A tryptophan sits on one helix of the tail assembly chaperone from Microbacterium, surrounded by small side chains, a leucine and several charged residues. That patch, along with a nearby strand, is the target site for a 67-residue minibinder with two helices.

The target sequence: MNNEDFDLDALLAEADDLIANREPELVDVKLGKRMVGVRYMPMSGTDWRTLTLKHPPRPDIRQDLNLGYNVDAVAAAYTDVVLIDGDKVVSLIRKDAEGNDYSVWPKVYARLTKTGLDDVTASMWAAHERAPERLVVDAGKASPGSRKKKPS

The starting binder: SIPETIRILEPIYDKLKAALAKVEKEAKEGGGPTPELEKEIAALKEAINKVKNALYRLSFILDFNAN

Backbone model:
């Protein structure tokens, strides 16, 4: 019953550690005739908010309206993406004629099959919108009942 | 149905995560993984990732009727 039970500085440090130790997400997709992994690092909540606000929903696309953002534009604009080919990590950063870095991830994204697009977009949504509340549960005592109240 | 499939997959995901945590603890306490433990860890991580991505996709469909 004293103030020592709540320590804001310790909580902030714990939050920083969770951010620093985020696990990458990995989505297996078909690219051409090969199966490759798309590996990306989840963003902070503020970076995700900023990204989704830059890409408003397309008014004629039902999925975008439900999400509140352009699902394809957000996924294609993701900056921290590499491909995994077996045990190789393949950078998607190239240099233009002036020597500036640019990402070819949008070119890879545009060449995914529909299943690949759906899997990548679902992963990015879940990692930022759903998973922070559910996957933390494996360490704690959060109620699984919140999921059970949704349908029916 | 999608809700029922999620209910089946969630405990499988939890059991796989617990199994991985146990194997990783065993490897740490033994001074690092043996080659056999490395193979088991890799297999568990792959299975966890497949189940996780299935749960992500099903949850996305359920919440948004994405088609």

All structures and outcomes here are computed rather than measured, so read every effect on binding as a prediction.

The binder's second helix makes most of the starting contacts. Its Asn49, Lys52, Asn53 and Tyr56 meet the target strand at Glu25 and Leu26, while its Phe60 and Phe64 lie against the target's Leu67 and that tryptophan, Trp125. Each mutant is built on, and compared with, the best design so far, called the current lead.

If you try p.Phe64Leu in the binder, what would you anticipate? Predicted binding improves. Phe64 rests against target Asn66, Leu67 and Trp125, and its backbone hydrogen-bonds to Asn66. Leucine keeps only Leu67 of these and adds Gln63. The binder also shifts, bringing its Arg57 against target Asp119 and Ala122, so the smaller side chain may let the helix settle more comfortably. This mutant becomes the current lead.

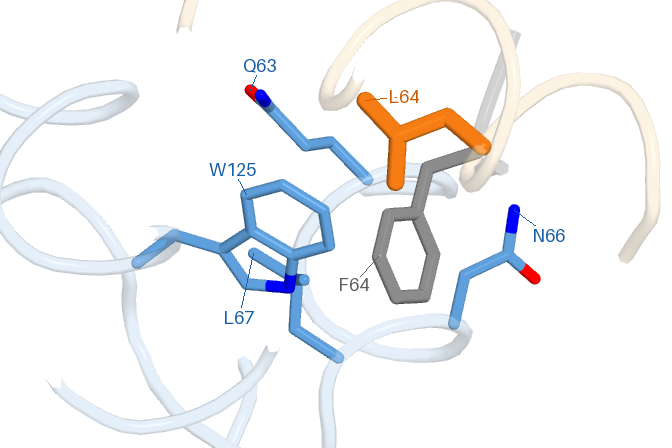
The p.Phe64Leu replacement, with the old side chain in gray, the new one in orange, and target Gln63, Asn66, Leu67 and Trp125 in blue. Each close-up shows one of several predicted models, with close polar atoms joined by dashes; the text follows the consensus of the predictions, so the two can differ.

How would you sum up the consequence of p.Lys52Met + p.Tyr56Met? Predicted binding is greatly reduced. In the current lead, Lys52 forms a salt bridge with target Glu25, and Tyr56 hydrogen-bonds to the same glutamate while touching Ser123 and Ala126. The mutant cannot be placed reliably on the target. Methionine offers neither a charge nor a hydroxyl, so leaving Glu25 without partners is a plausible cause, though the two replacements cannot be judged separately.

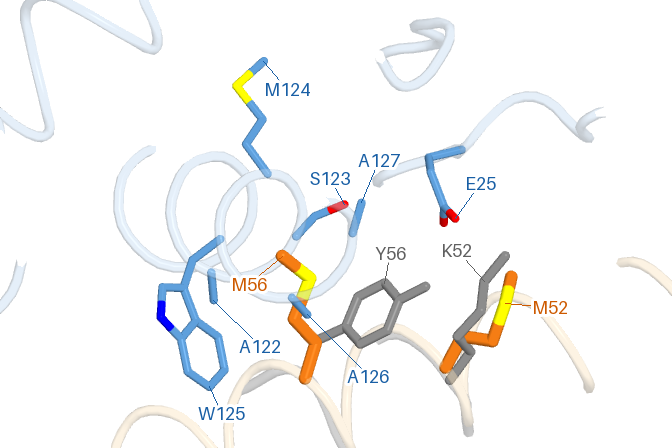
The p.Lys52Met + p.Tyr56Met mutant laid onto the earlier pose, near target Glu25, Ser123 and Ala126.

Would dropping p.Leu55Ile at this point mean missing a better binder? No, it is predicted to bind about the same. Neither side chain keeps a steady hold on the target. Binder Arg57 stops nestling against target Asp119 and Ala122, at no evident cost, and the current lead stays.

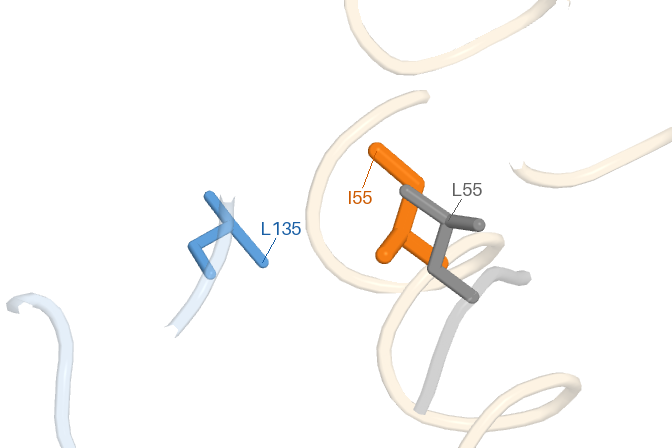
The p.Leu55Ile replacement, shown with target Leu135.

How would you characterise p.Asp63Ala + p.Leu64Met? It is favourable: modelled binding improves. Binder Ala63 touches target Trp125, as the aspartate does. Met64 keeps the contacts with target Gln63 and Leu67 and, in a shifted pose, regains the backbone hydrogen bond to Asn66, while binder Arg57 gives up its packing against Asp119 and Ala122. Removing a charge beside the tryptophan could help, as could methionine's flexibility, but neither is tested alone. Both replacements are carried forward.

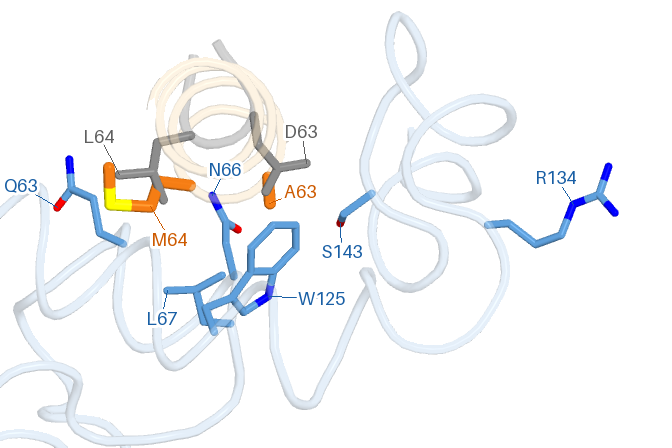
The p.Asp63Ala + p.Leu64Met replacements beside target Gln63, Asn66, Leu67 and Trp125.

What would you expect from p.Ser59Ala? Predicted binding is essentially unchanged. Alanine preserves serine's contact with target Trp125 and also touches Arg130. The hydroxyl therefore seems dispensable in this pose, but removing it brings no advantage, and Ser59 stays.

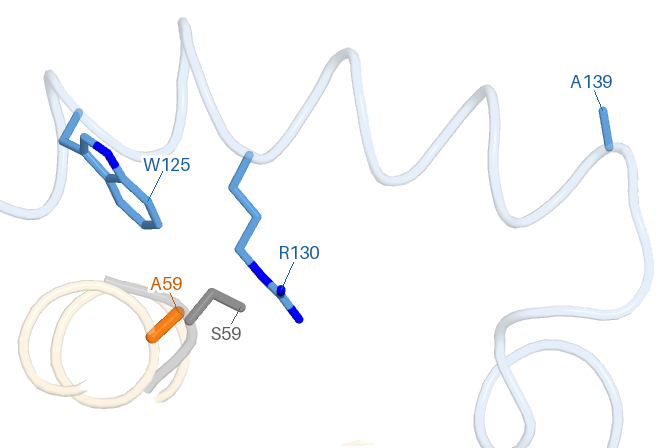
The p.Ser59Ala replacement with target Trp125 and Arg130.

What does p.Met64Ile mean for binding? The prediction is effectively unaltered. Isoleucine reproduces methionine's contacts with target Gln63 and Leu67, as well as the backbone hydrogen bond to Asn66. This spot appears to accept either a branched or an unbranched hydrophobic side chain. The current lead keeps methionine.

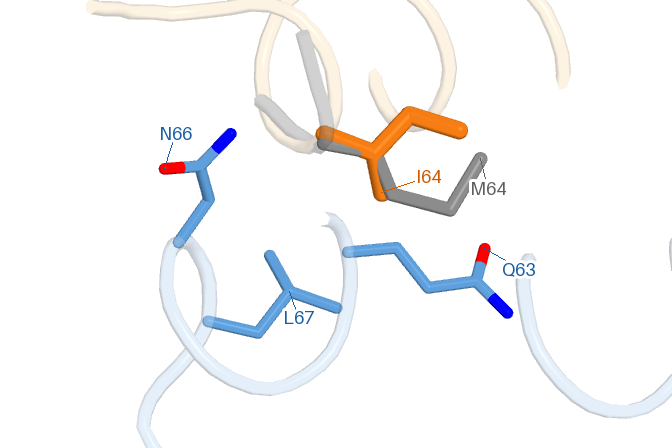
The p.Met64Ile replacement next to target Gln63, Asn66 and Leu67.

If p.Phe60Tyr is left off the panel, is a better binder lost? No, computed binding is about the same. Both rings lie against target Leu67, Thr121, Ala122 and Trp125, and tyrosine adds a hydrogen bond to Thr121. A hydroxyl must give up water to enter an interface, so the new bond may only repay that cost. Phe60 is retained.

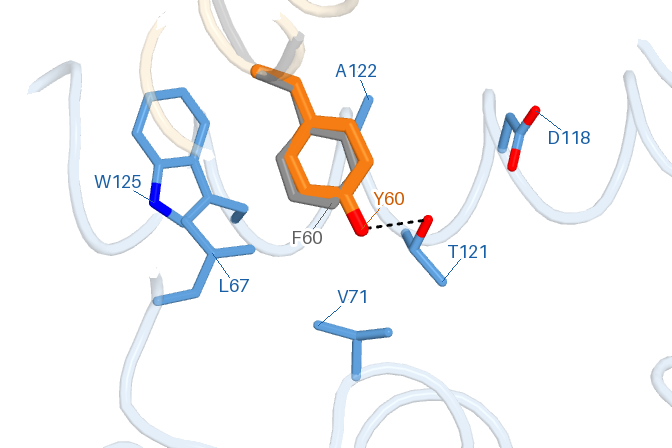
The p.Phe60Tyr replacement among target Leu67, Thr121, Ala122 and Trp125.

How would you describe the effect of p.Asn49Ile + p.Asn67Tyr? It is strongly unfavourable: predicted binding suffers badly. Binder Asn49 hydrogen-bonds to the backbone of target Leu26, whereas isoleucine can only rest against that residue. At the binder's tip, Asn67 grazes target Arg62, and tyrosine finds no lasting partner. The missing hydrogen bond is a likely contributor, but this pair alone cannot apportion the damage. Neither replacement is kept.

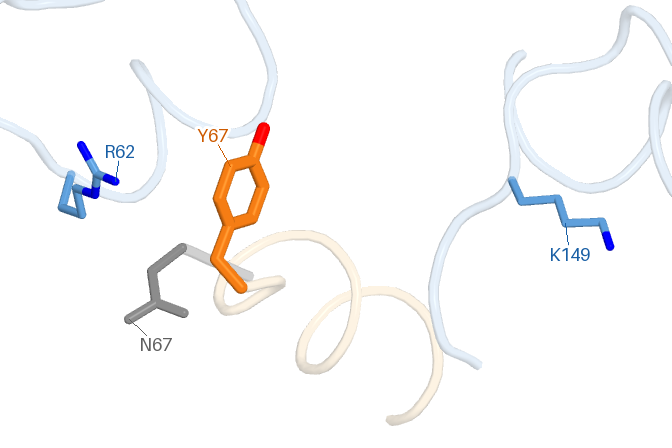
The p.Asn67Tyr replacement, shown with target Arg62 and Lys149.

What outcome would you anticipate for p.Phe60Arg? A steep decline is predicted. Phenylalanine sits among target Leu67, Thr121, Ala122 and Trp125, but with arginine no dependable binding arrangement emerges. A flexible, charged side chain is probably a poor substitute for a ring in this largely nonpolar pocket.

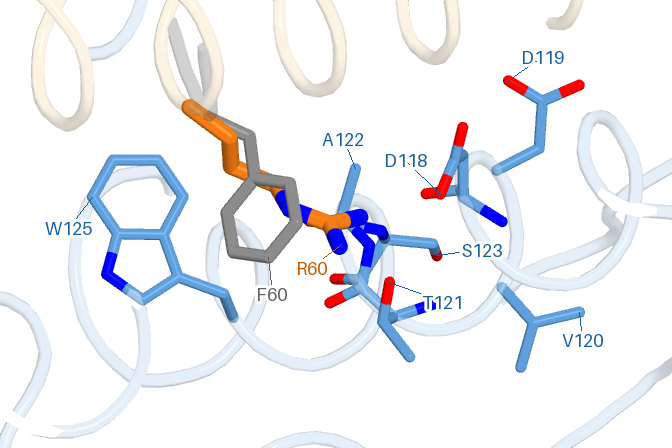
The p.Phe60Arg mutant laid onto the earlier pose, near target Asp118, Thr121, Ala122 and Trp125.

What is the consequence of p.Asn49Ile by itself? Modelled binding is reduced. The hydrogen bond to the backbone of target Leu26 disappears, and isoleucine only brushes that residue. An exposed strand backbone seems to need a polar partner here, so Asn49 stays. The decline is milder than with p.Asn49Ile + p.Asn67Tyr, suggesting that the tyrosine adds harm in that pair, although its contacts do not show why.

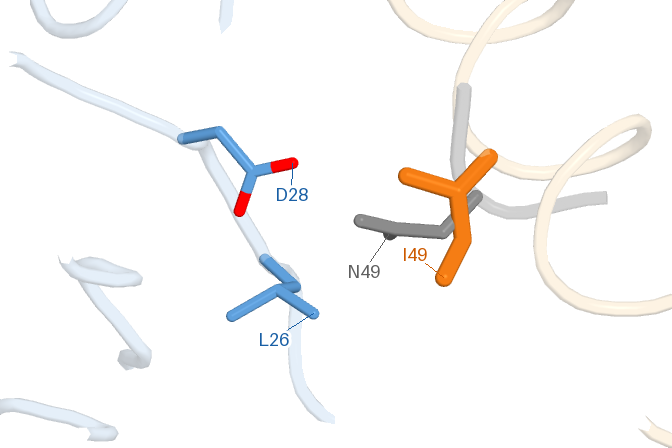
The p.Asn49Ile replacement beside target Leu26 and Asp28.

Would discarding p.Phe60Leu mean overlooking a better binder? No, predicted binding falls sharply. The binder adopts a different pose, in which leucine reaches target Leu67 but misses Thr121, Ala122 and Trp125. Being hydrophobic is apparently not enough at position 60, where the breadth and flatness of a ring may matter too.

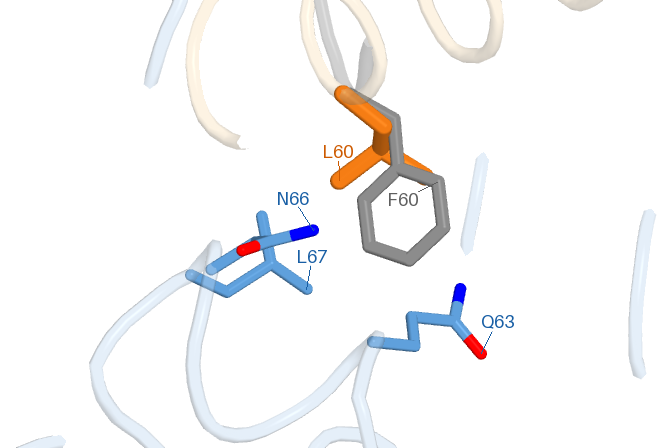
The p.Phe60Leu replacement, with the old binder laid onto the new pose near target Gln63, Asn66 and Leu67.

How would you judge p.Ala63Thr + p.Met64Glu? It is very unfavourable, with far weaker predicted binding. Binder Thr63 still touches target Trp125 and adds a backbone hydrogen bond to Asn66. Glu64 keeps target Gln63 and its own backbone bond to Asn66, but loses Leu67. The pose shifts, and binder Phe60 picks up target Gln63. Trading a hydrophobic contact for a charge may be the problem, though threonine could share the blame. The current lead stands.

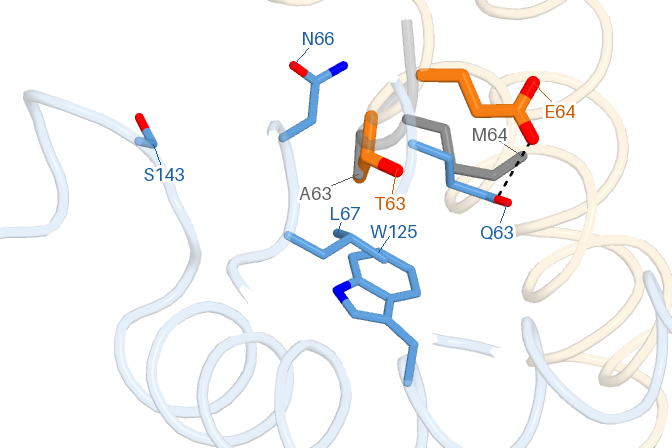
The p.Ala63Thr + p.Met64Glu replacements with target Gln63, Asn66, Leu67 and Trp125.

If you put p.Pro3Glu into the binder, what should happen? Essentially nothing changes in predicted binding. Position 3 lies at the start of the first helix, where neither proline nor glutamate consistently meets the target. That probably explains why such a different side chain is tolerated. It is not carried forward.

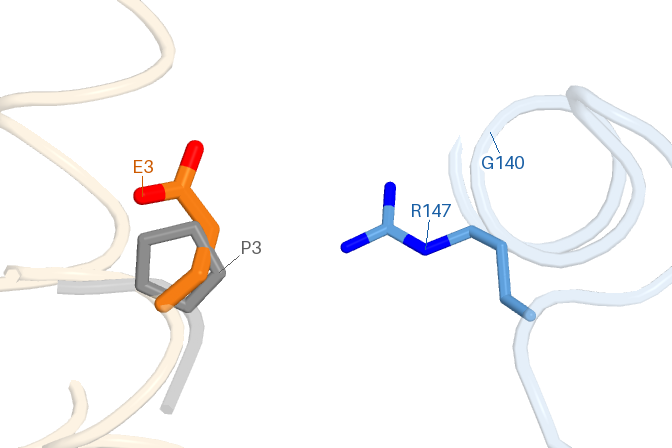
The p.Pro3Glu replacement, shown with target Gly140 and Arg147.

How would you summarise the result of p.Phe60Gln? Computed binding is reduced. The binder docks differently, with glutamine against target Asn66 and Leu67 and away from Thr121, Ala122 and Trp125. Again, losing the ring seems to mean losing the pocket, so Phe60 stays. The contacts do not make clear why glutamine costs less than leucine.

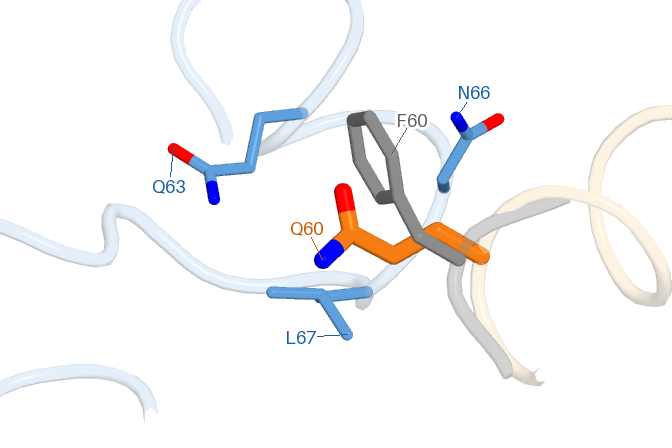
The p.Phe60Gln replacement, with the old binder laid onto the new pose beside target Gln63, Asn66 and Leu67.

Does passing over p.Pro3Thr cost us a better binder? No, it is expected to bind about as well as the current lead. Threonine, like proline and glutamate, makes no persistent contact with the target, which fits a position with little say in binding. Proline remains.

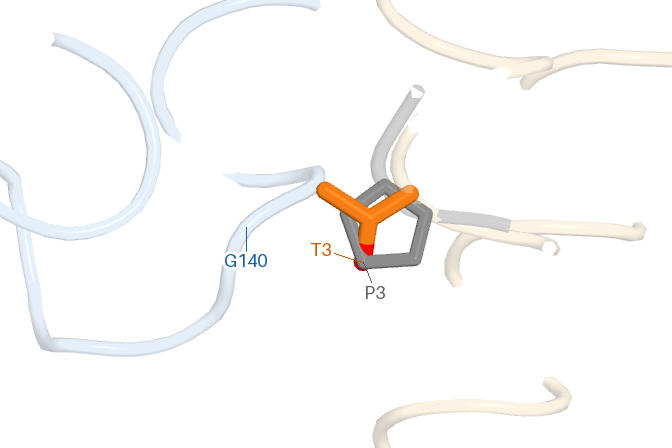
The p.Pro3Thr replacement, shown with target Gly140.

What sort of effect does p.Ile6Glu have? It is neutral: predicted binding holds level. Neither residue at this first-helix position engages the target steadily. The pose shifts and binder Glu10 gains a salt bridge to target Arg134, but exposed charge pairs compete with water and may add little. The current lead is unchanged.

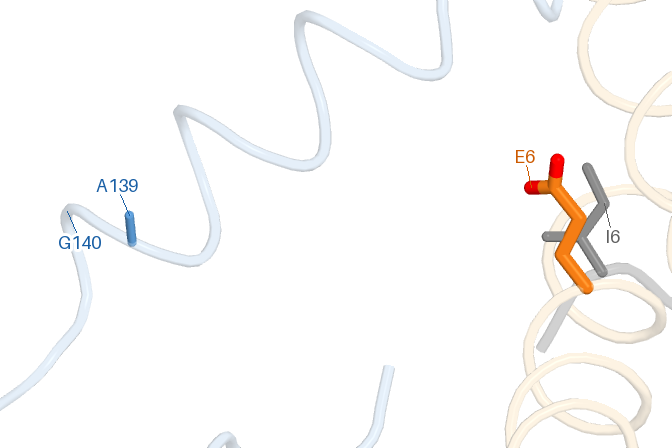
The p.Ile6Glu replacement, shown with target Ala139 and Gly140.

What would you anticipate from p.Leu55Ile now that the binder carries Ala63 and Met64? Predicted binding improves. Leucine has no stable target contact, and isoleucine only skims Arg130, but the binder shifts. Its Glu10 forms a salt bridge with target Arg130, its Lys17 forms one with Glu23, and its Ser59 hydrogen-bonds to Arg130. Isoleucine branches closer to the backbone and may act indirectly, by adjusting how the helices sit. Since the same replacement is neutral alongside Asp63 and Leu64, its benefit appears to depend on context. This mutant becomes the current lead.

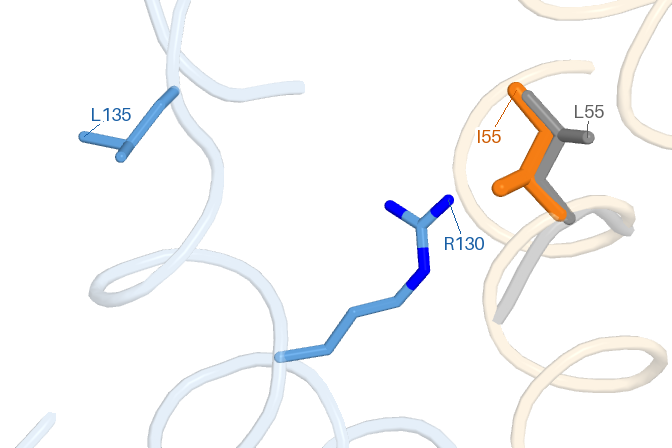
The p.Leu55Ile replacement with target Arg130 and Leu135.

The best design overall is therefore p.Leu55Ile + p.Asp63Ala + p.Phe64Met relative to the start. Its interface is modelled with confidence, and it is predicted to bind far better than the starting binder.

Its sequence: SIPETIRILEPIYDKLKAALAKVEKEAKEGGGPTPELEKEIAALKEAINKVKNAIYRLSFILAMNAN

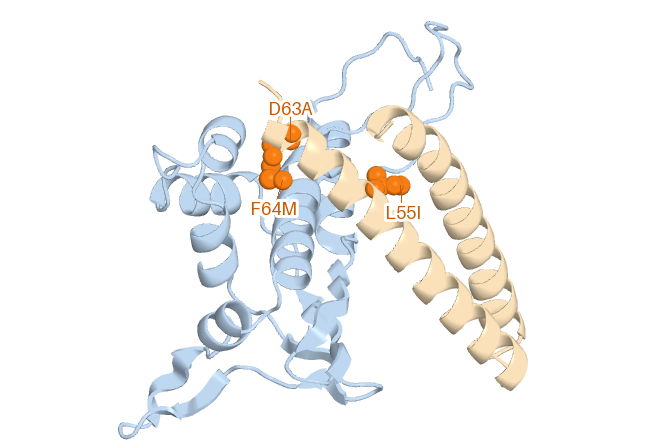
The whole final complex, with the target in pale blue, the binder in pale orange and the side chains that differ from the start as orange spheres.

So what does this target want from a binder? The predictions favour an aromatic ring at binder position 60, set against target Leu67, Thr121, Ala122 and Trp125. Phenylalanine and tyrosine both serve, while leucine, glutamine and arginine fall short. Nearby, they favour methionine or isoleucine at 64 against target Leu67, with alanine at 63 and serine or alanine at 59 beside Trp125. With Ala63 and Met64 present, isoleucine is preferred at 55.

Along the target strand, the predictions favour polar partners: binder Asn49 for the backbone of Leu26, and the Lys52 and Tyr56 pair for Glu25. Binder Asn53 also bonds to that backbone, and Arg57 pairs with target Asp118 and Asp119, though neither is varied here. Binder positions 3 and 6 tolerate the replacements tried. The changes to avoid are removing the ring at 60, exchanging the strand's polar partners for purely hydrophobic ones, and combining threonine at 63 with glutamate at 64.